Student: The target is a clostridial glutamate racemase, with this sequence: MKIGIYDSGIGGLSVLHRALKKMPEAEFIYYADTKHVPYGEKTREQIKGYVEEVLNFLIAKEVDAIVIACNTATSVATKEFRGEFAVPIVGMEPAVKRALKLYQDMQKRILVTATPVTIAGEKLHSLLEKVDTEHEVDLAPLPKLVRFAEAGRFQDPEVDEYLKNSLQSYTLNQYAAVVLGCTHFNYFKQSFRKIFPGEIHFVDGNEGTLRQLKRVLPEQTTPGEPSKVTYYFSGKPVDDEGMKKIQACMMQLDKVYEIK

The starting binder is a nanobody, numbered sequentially along its chain: QVQLVESGGALVQPGGSLRLSCAASGFSVSTGLVRWYRQAPGKEREWVAGMIPDGSDPSYEDSVKGRFTISRDDARNTVYLQMNSLKPEDTAVYYCNVLIRGDYWGQGTQVTVSS

Tutor: All structures and binding changes here are computational predictions, unconfirmed by measurement.

Student: What does L33F do in the first round?

Tutor: It is computed to be strongly unfavorable. In the parent, meaning the best design so far, L33 of CDR1 rests against target Q247, M250 and M251. With phenylalanine, the binder cannot be placed reliably, perhaps because a rigid ring is too large for that helical surface.

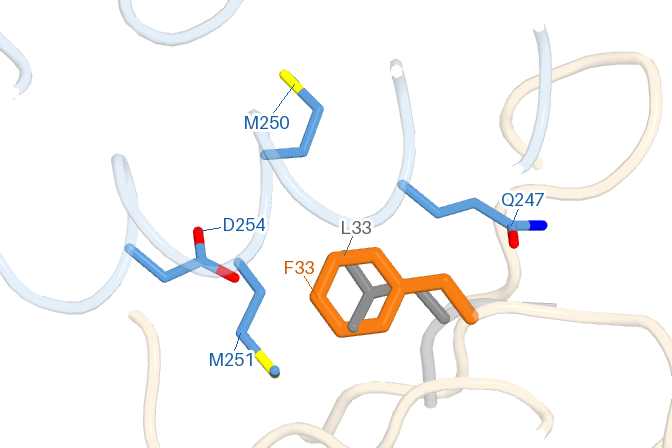
L33F beside target Q247, M250, M251 and D254, with the old side chain gray, the new one orange and target residues blue. These views use one predicted model apiece and draw its polar contacts as dashes; the discussion ignores those that don't recur across predictions.

Student: What about G50E, in CDR2?

Tutor: That is also computed to be very unfavorable. G50 only grazes target M251, while E50 lies in a different binding arrangement, brushing target G40 and P116. The original fit may have no room for a long, charged side chain here.

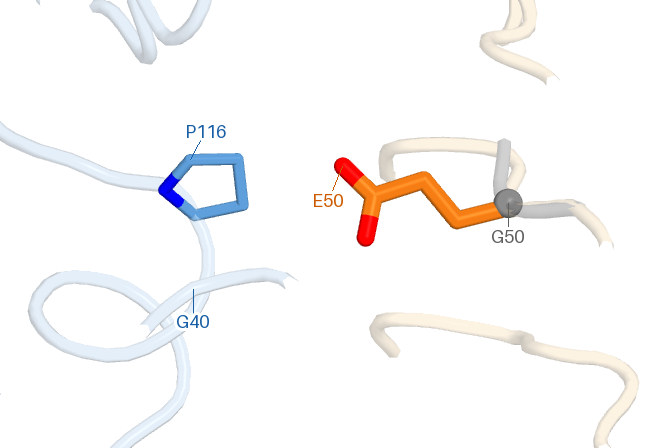
G50E near target G40 and P116, with the old binder laid onto the new pose.

Student: And G50T+R101T+G102T?

Tutor: The set is computed to be highly unfavorable, and no dependable complex emerges. Both glycines had only faint contacts, but R101 in CDR3 made a salt bridge to target D240, hydrogen-bonded to the V238 backbone and lay against M243. Threonine lacks that charge and reach, though any of the edits could contribute.

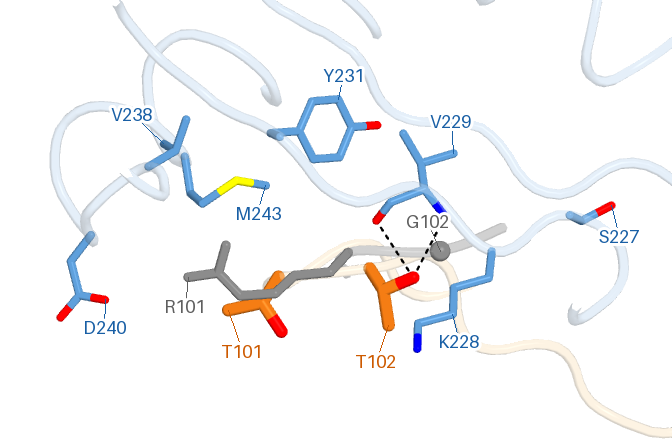
R101T and G102T near target V229, V238, D240 and M243.

Student: How does D103L fare?

Tutor: It is computed to be about neutral, so the parent stays. This CDR3 position trades a backbone hydrogen bond with target S227 for nonpolar contact with target L20. In the framework, R45 gains a hydrogen bond to target K21 while Y37 loses its bond to target D254. These exchanges may roughly cancel.

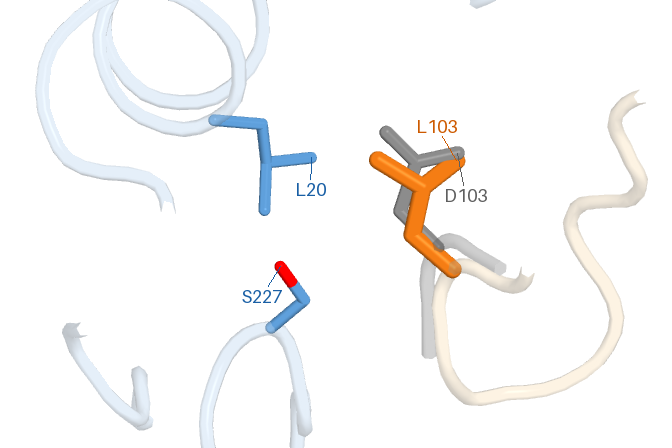
D103L with target L20 and S227.

Student: What happens with L33R+R35T+S59R?

Tutor: The combination is computed to be sharply unfavorable, leaving the binder's position uncertain. It replaces the nonpolar L33, removes the R35 salt bridge to target D254, and puts a positive charge where S59 met target K255, itself positive. Each is a plausible cost, but they cannot be separated.

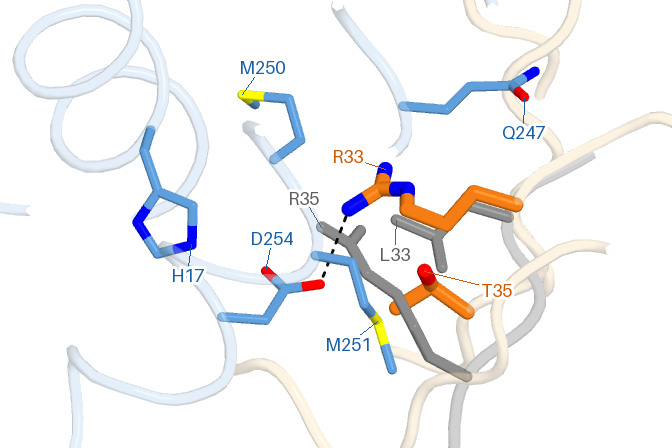
L33R and R35T near target Q247, M250, M251 and D254.

Student: What about L99T, in CDR3?

Tutor: This one is computed to be unfavorable. The backbone still hydrogen-bonds to target Q247, but the side chain no longer covers target M250, and the binder's I100 loses its own bond to Q247. Threonine is probably too short and polar to replace leucine against methionine.

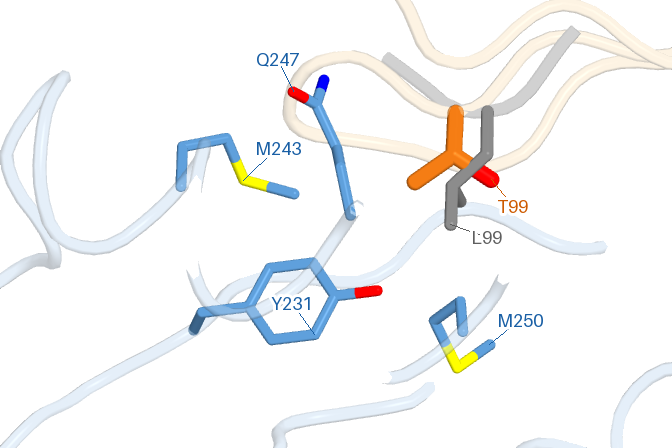
L99T with target Y231, M243, Q247 and M250.

Student: And R101V alone?

Tutor: It too is computed to be unfavorable. Valine gives up the bonds to target D240 and V238 and merely skims V229, Y231 and M243. The binder's L99 picks up contact with M243, but I100 loses its bond to Q247. Arginine seems valuable because its chain covers a nonpolar surface while its charged tip reaches polar partners.

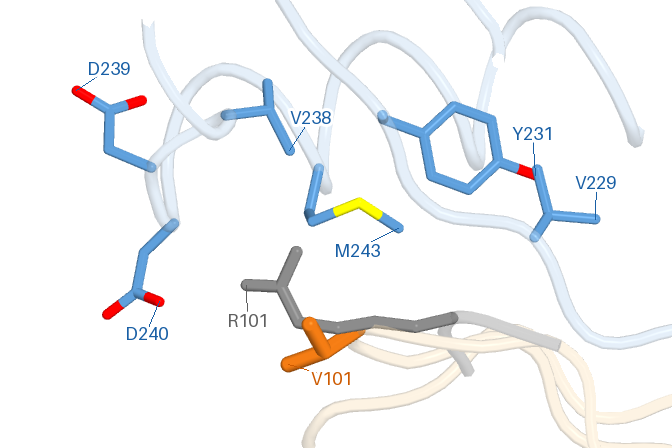
R101V with target V229, Y231, V238, D240 and M243.

Student: What comes of G50Y+D57N+S59E?

Tutor: Together they are computed to be very unfavorable, with no trustworthy placement. G50 and D57 lay at the fringe of target M251, and S59 against target K255. Glutamate could in principle suit that lysine, while tyrosine may crowd position 50, but the individual effects are unknown.

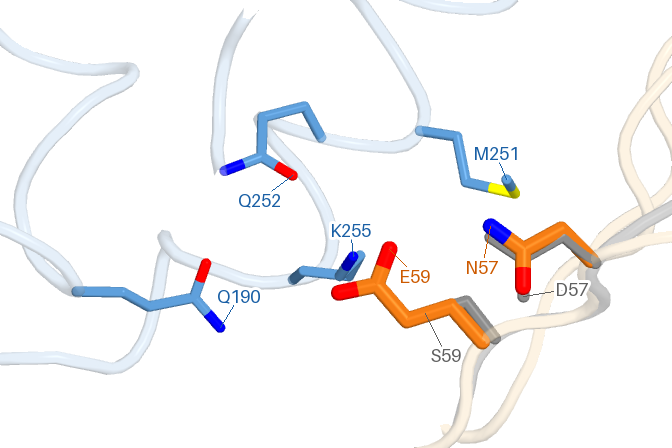
S59E and D57N near target M251, Q252 and K255, with the variant laid onto the earlier design's pose.

Student: How about P53I+S59H+I100K?

Tutor: The change is computed to be strongly unfavorable. H59 adds target M251 to its K255 contact, and framework E44 gains a salt bridge to target R18. However, positions 53 and 100 now hardly reach target Q247, and the binder's T31 loses its bond there. L33 also leaves target M250, and R101 leaves M243. Gains at the edge apparently cannot offset a loosened center.

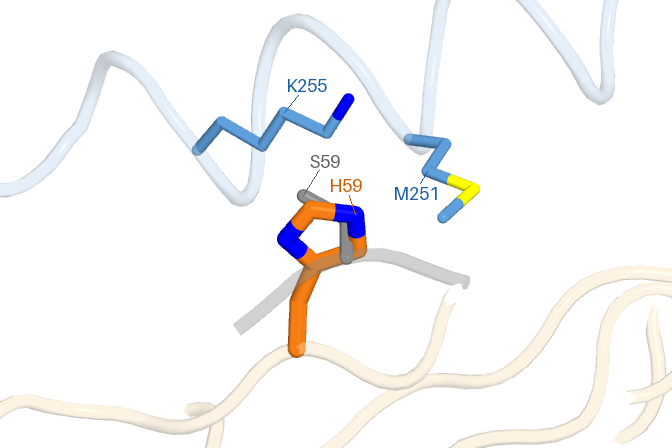
S59H with target M251 and K255.

Student: What does I52L do, in CDR2?

Tutor: It is computed to be favorable and becomes the parent. Isoleucine lay against target M251, and leucine meets Q247 as well. The binder's D57 gains a salt bridge to target K255, although I100 loses its bond to Q247. Leucine branches farther from the backbone, which may let it lie better along the helix.

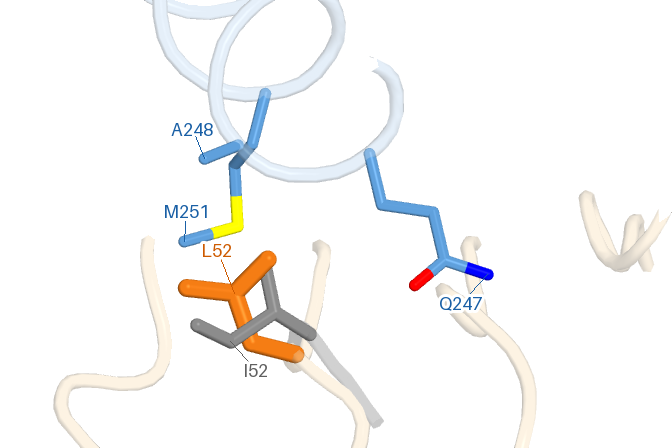
I52L with target Q247, A248 and M251.

Student: And L52Y on that parent?

Tutor: Tyrosine is computed to be unfavorable. It keeps target M251 and meets A248, but gives up Q247. New contacts from E44 to target K22 and from D103 to target V229 do not compensate. Shape appears to matter more here than bulk.

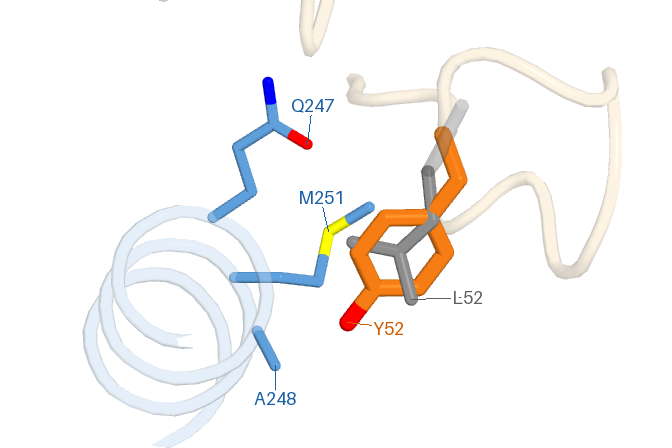
L52Y with target Q247, A248 and M251.

Student: What about G32Y, in CDR1?

Tutor: The effect is computed to be large and unfavorable. Tyrosine presses against target Q247, which glycine only grazed, but the binder's T31 and P53 both lose their hold on that residue. The ring may displace its neighbors, or the loop may need glycine's flexibility.

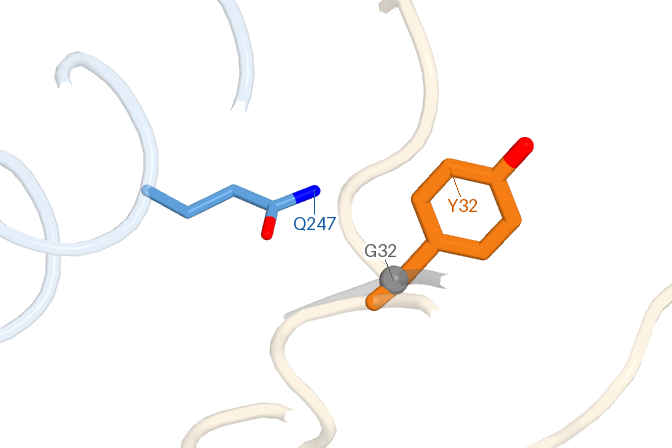
G32Y with target Q247.

Student: How does L99W do?

Tutor: It is computed to be unfavorable. Tryptophan adds target I246 to leucine's contacts with Y231, M243, Q247 and M250, but loses the backbone bond to Q247. Elsewhere on the binder, L33 loses contact with Q247, E44 its salt bridge to target K22, and W47 its bond to target D254. Accommodating the large ring probably shifts the whole fit.

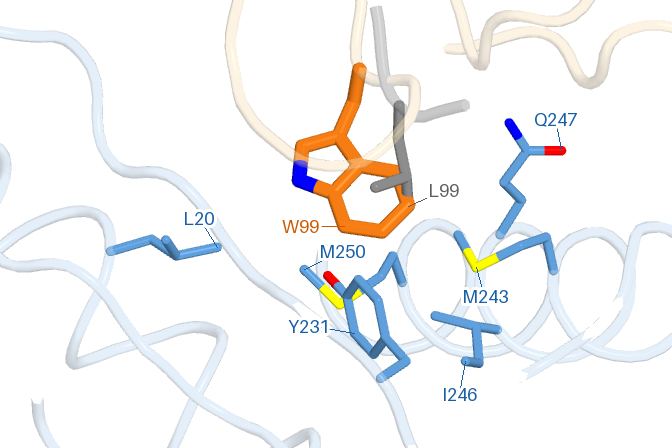
L99W with target Y231, M243, I246, Q247 and M250.

Student: And P53G+D57E+G102Q?

Tutor: These are computed to be strongly favorable, and all three enter the parent. Q102 hydrogen-bonds to the backbone of target V229, which glycine scarcely reached. Framework E44 gains a salt bridge to target K21, and R45 a backbone hydrogen bond to it. Meanwhile, position 53 leaves target Q247, position 57 loses its K255 salt bridge, and T31 and W47 lose their bonds to Q247 and D254. Glutamine's amide suits an exposed strand backbone, but no single edit can take the credit.

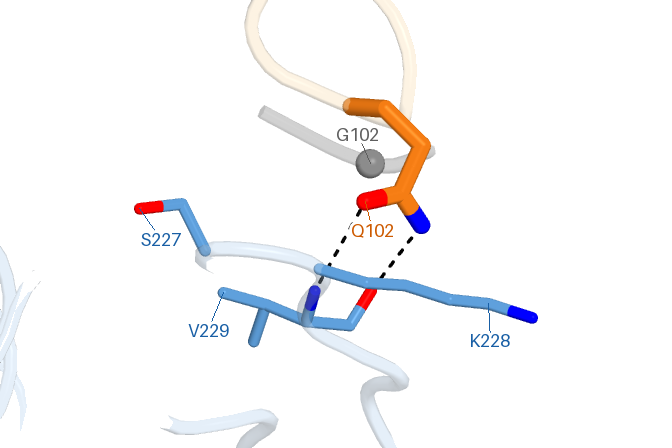
G102Q with target S227, K228 and V229.

Student: What does L99R do there?

Tutor: Arginine is computed to be very unfavorable. It abandons target Q247 and M250 for L20 and the S227 backbone. Despite some new contacts elsewhere, the binder's L33 loses Q247, and E44 loses its close contact with target K21 and its salt bridge to K22. The charge probably seeks polar partners away from the largely nonpolar patch that leucine filled.

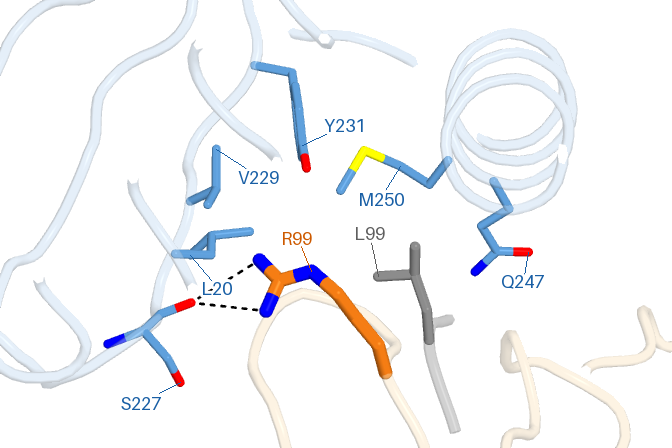
L99R with target L20, S227, Q247 and M250.

Student: What about going back with L52I?

Tutor: The reversal is computed to be unfavorable. Isoleucine keeps target A248 and M251 but loses Q247, although the binder's T31 regains its bond there. Leucine is thus preferred in both backgrounds, plausibly because it bridges Q247 and M251.

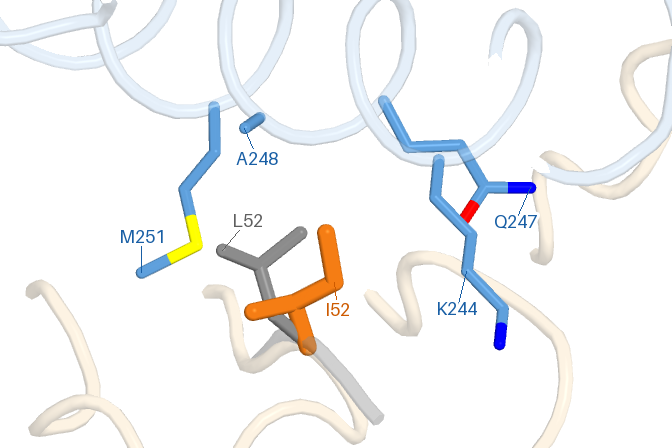
L52I with target Q247, A248 and M251.

Student: And L33F+L99N+R101Y?

Tutor: That set is computed to be highly unfavorable, and the complex cannot be modelled with confidence. It replaces both leucines on target Q247 and M250, along with the arginine that pairs with D240. Each position has suffered from a single edit before, so all could contribute.

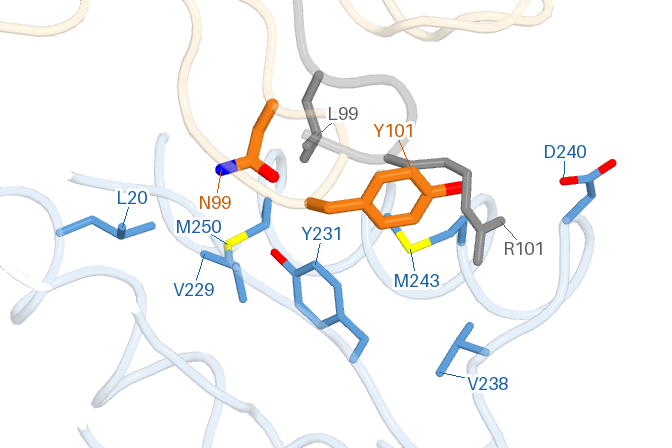
R101Y and L99N near target V238, D240, M243 and M250, with the variant laid onto the earlier design's pose.

Student: Which design is best overall?

Tutor: The one carrying I52L+P53G+D57E+G102Q, which has a confidently modelled interface and is predicted to bind far better than the start: QVQLVESGGALVQPGGSLRLSCAASGFSVSTGLVRWYRQAPGKEREWVAGMLGDGSEPSYEDSVKGRFTISRDDARNTVYLQMNSLKPEDTAVYYCNVLIRQDYWGQGTQVTVSS

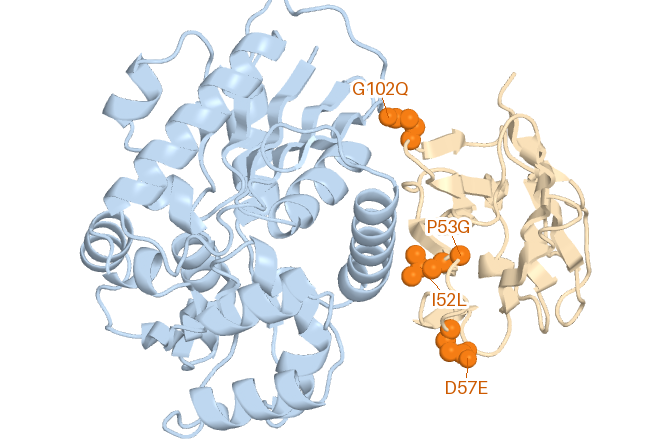
The final complex, with the target pale blue, the binder pale orange and side chains that differ from the start as orange spheres.

Student: What does this target want from a binder?

Tutor: The predictions favor medium-sized nonpolar side chains against the target helix bearing Q247, M250 and M251. Leucine serves at binder positions 33, 52 and 99, with the backbones of 99 and 100 hydrogen-bonding to Q247.

Around that center they favor complementary polar groups, especially binder R101 reaching target D240 and V238. The best design also pairs R35 with target D254, E44 with K21 and K22, and Q102 with the V229 backbone, while W47 covers D254 and K255, though none of these is tested alone.

They disfavor aromatic rings at binder positions 32, 33, 52 and 99, polar or charged replacements for L99, shortening R101, and probably enlarging G50. An added contact seems worth little when it unsettles the fit around target Q247 and M250.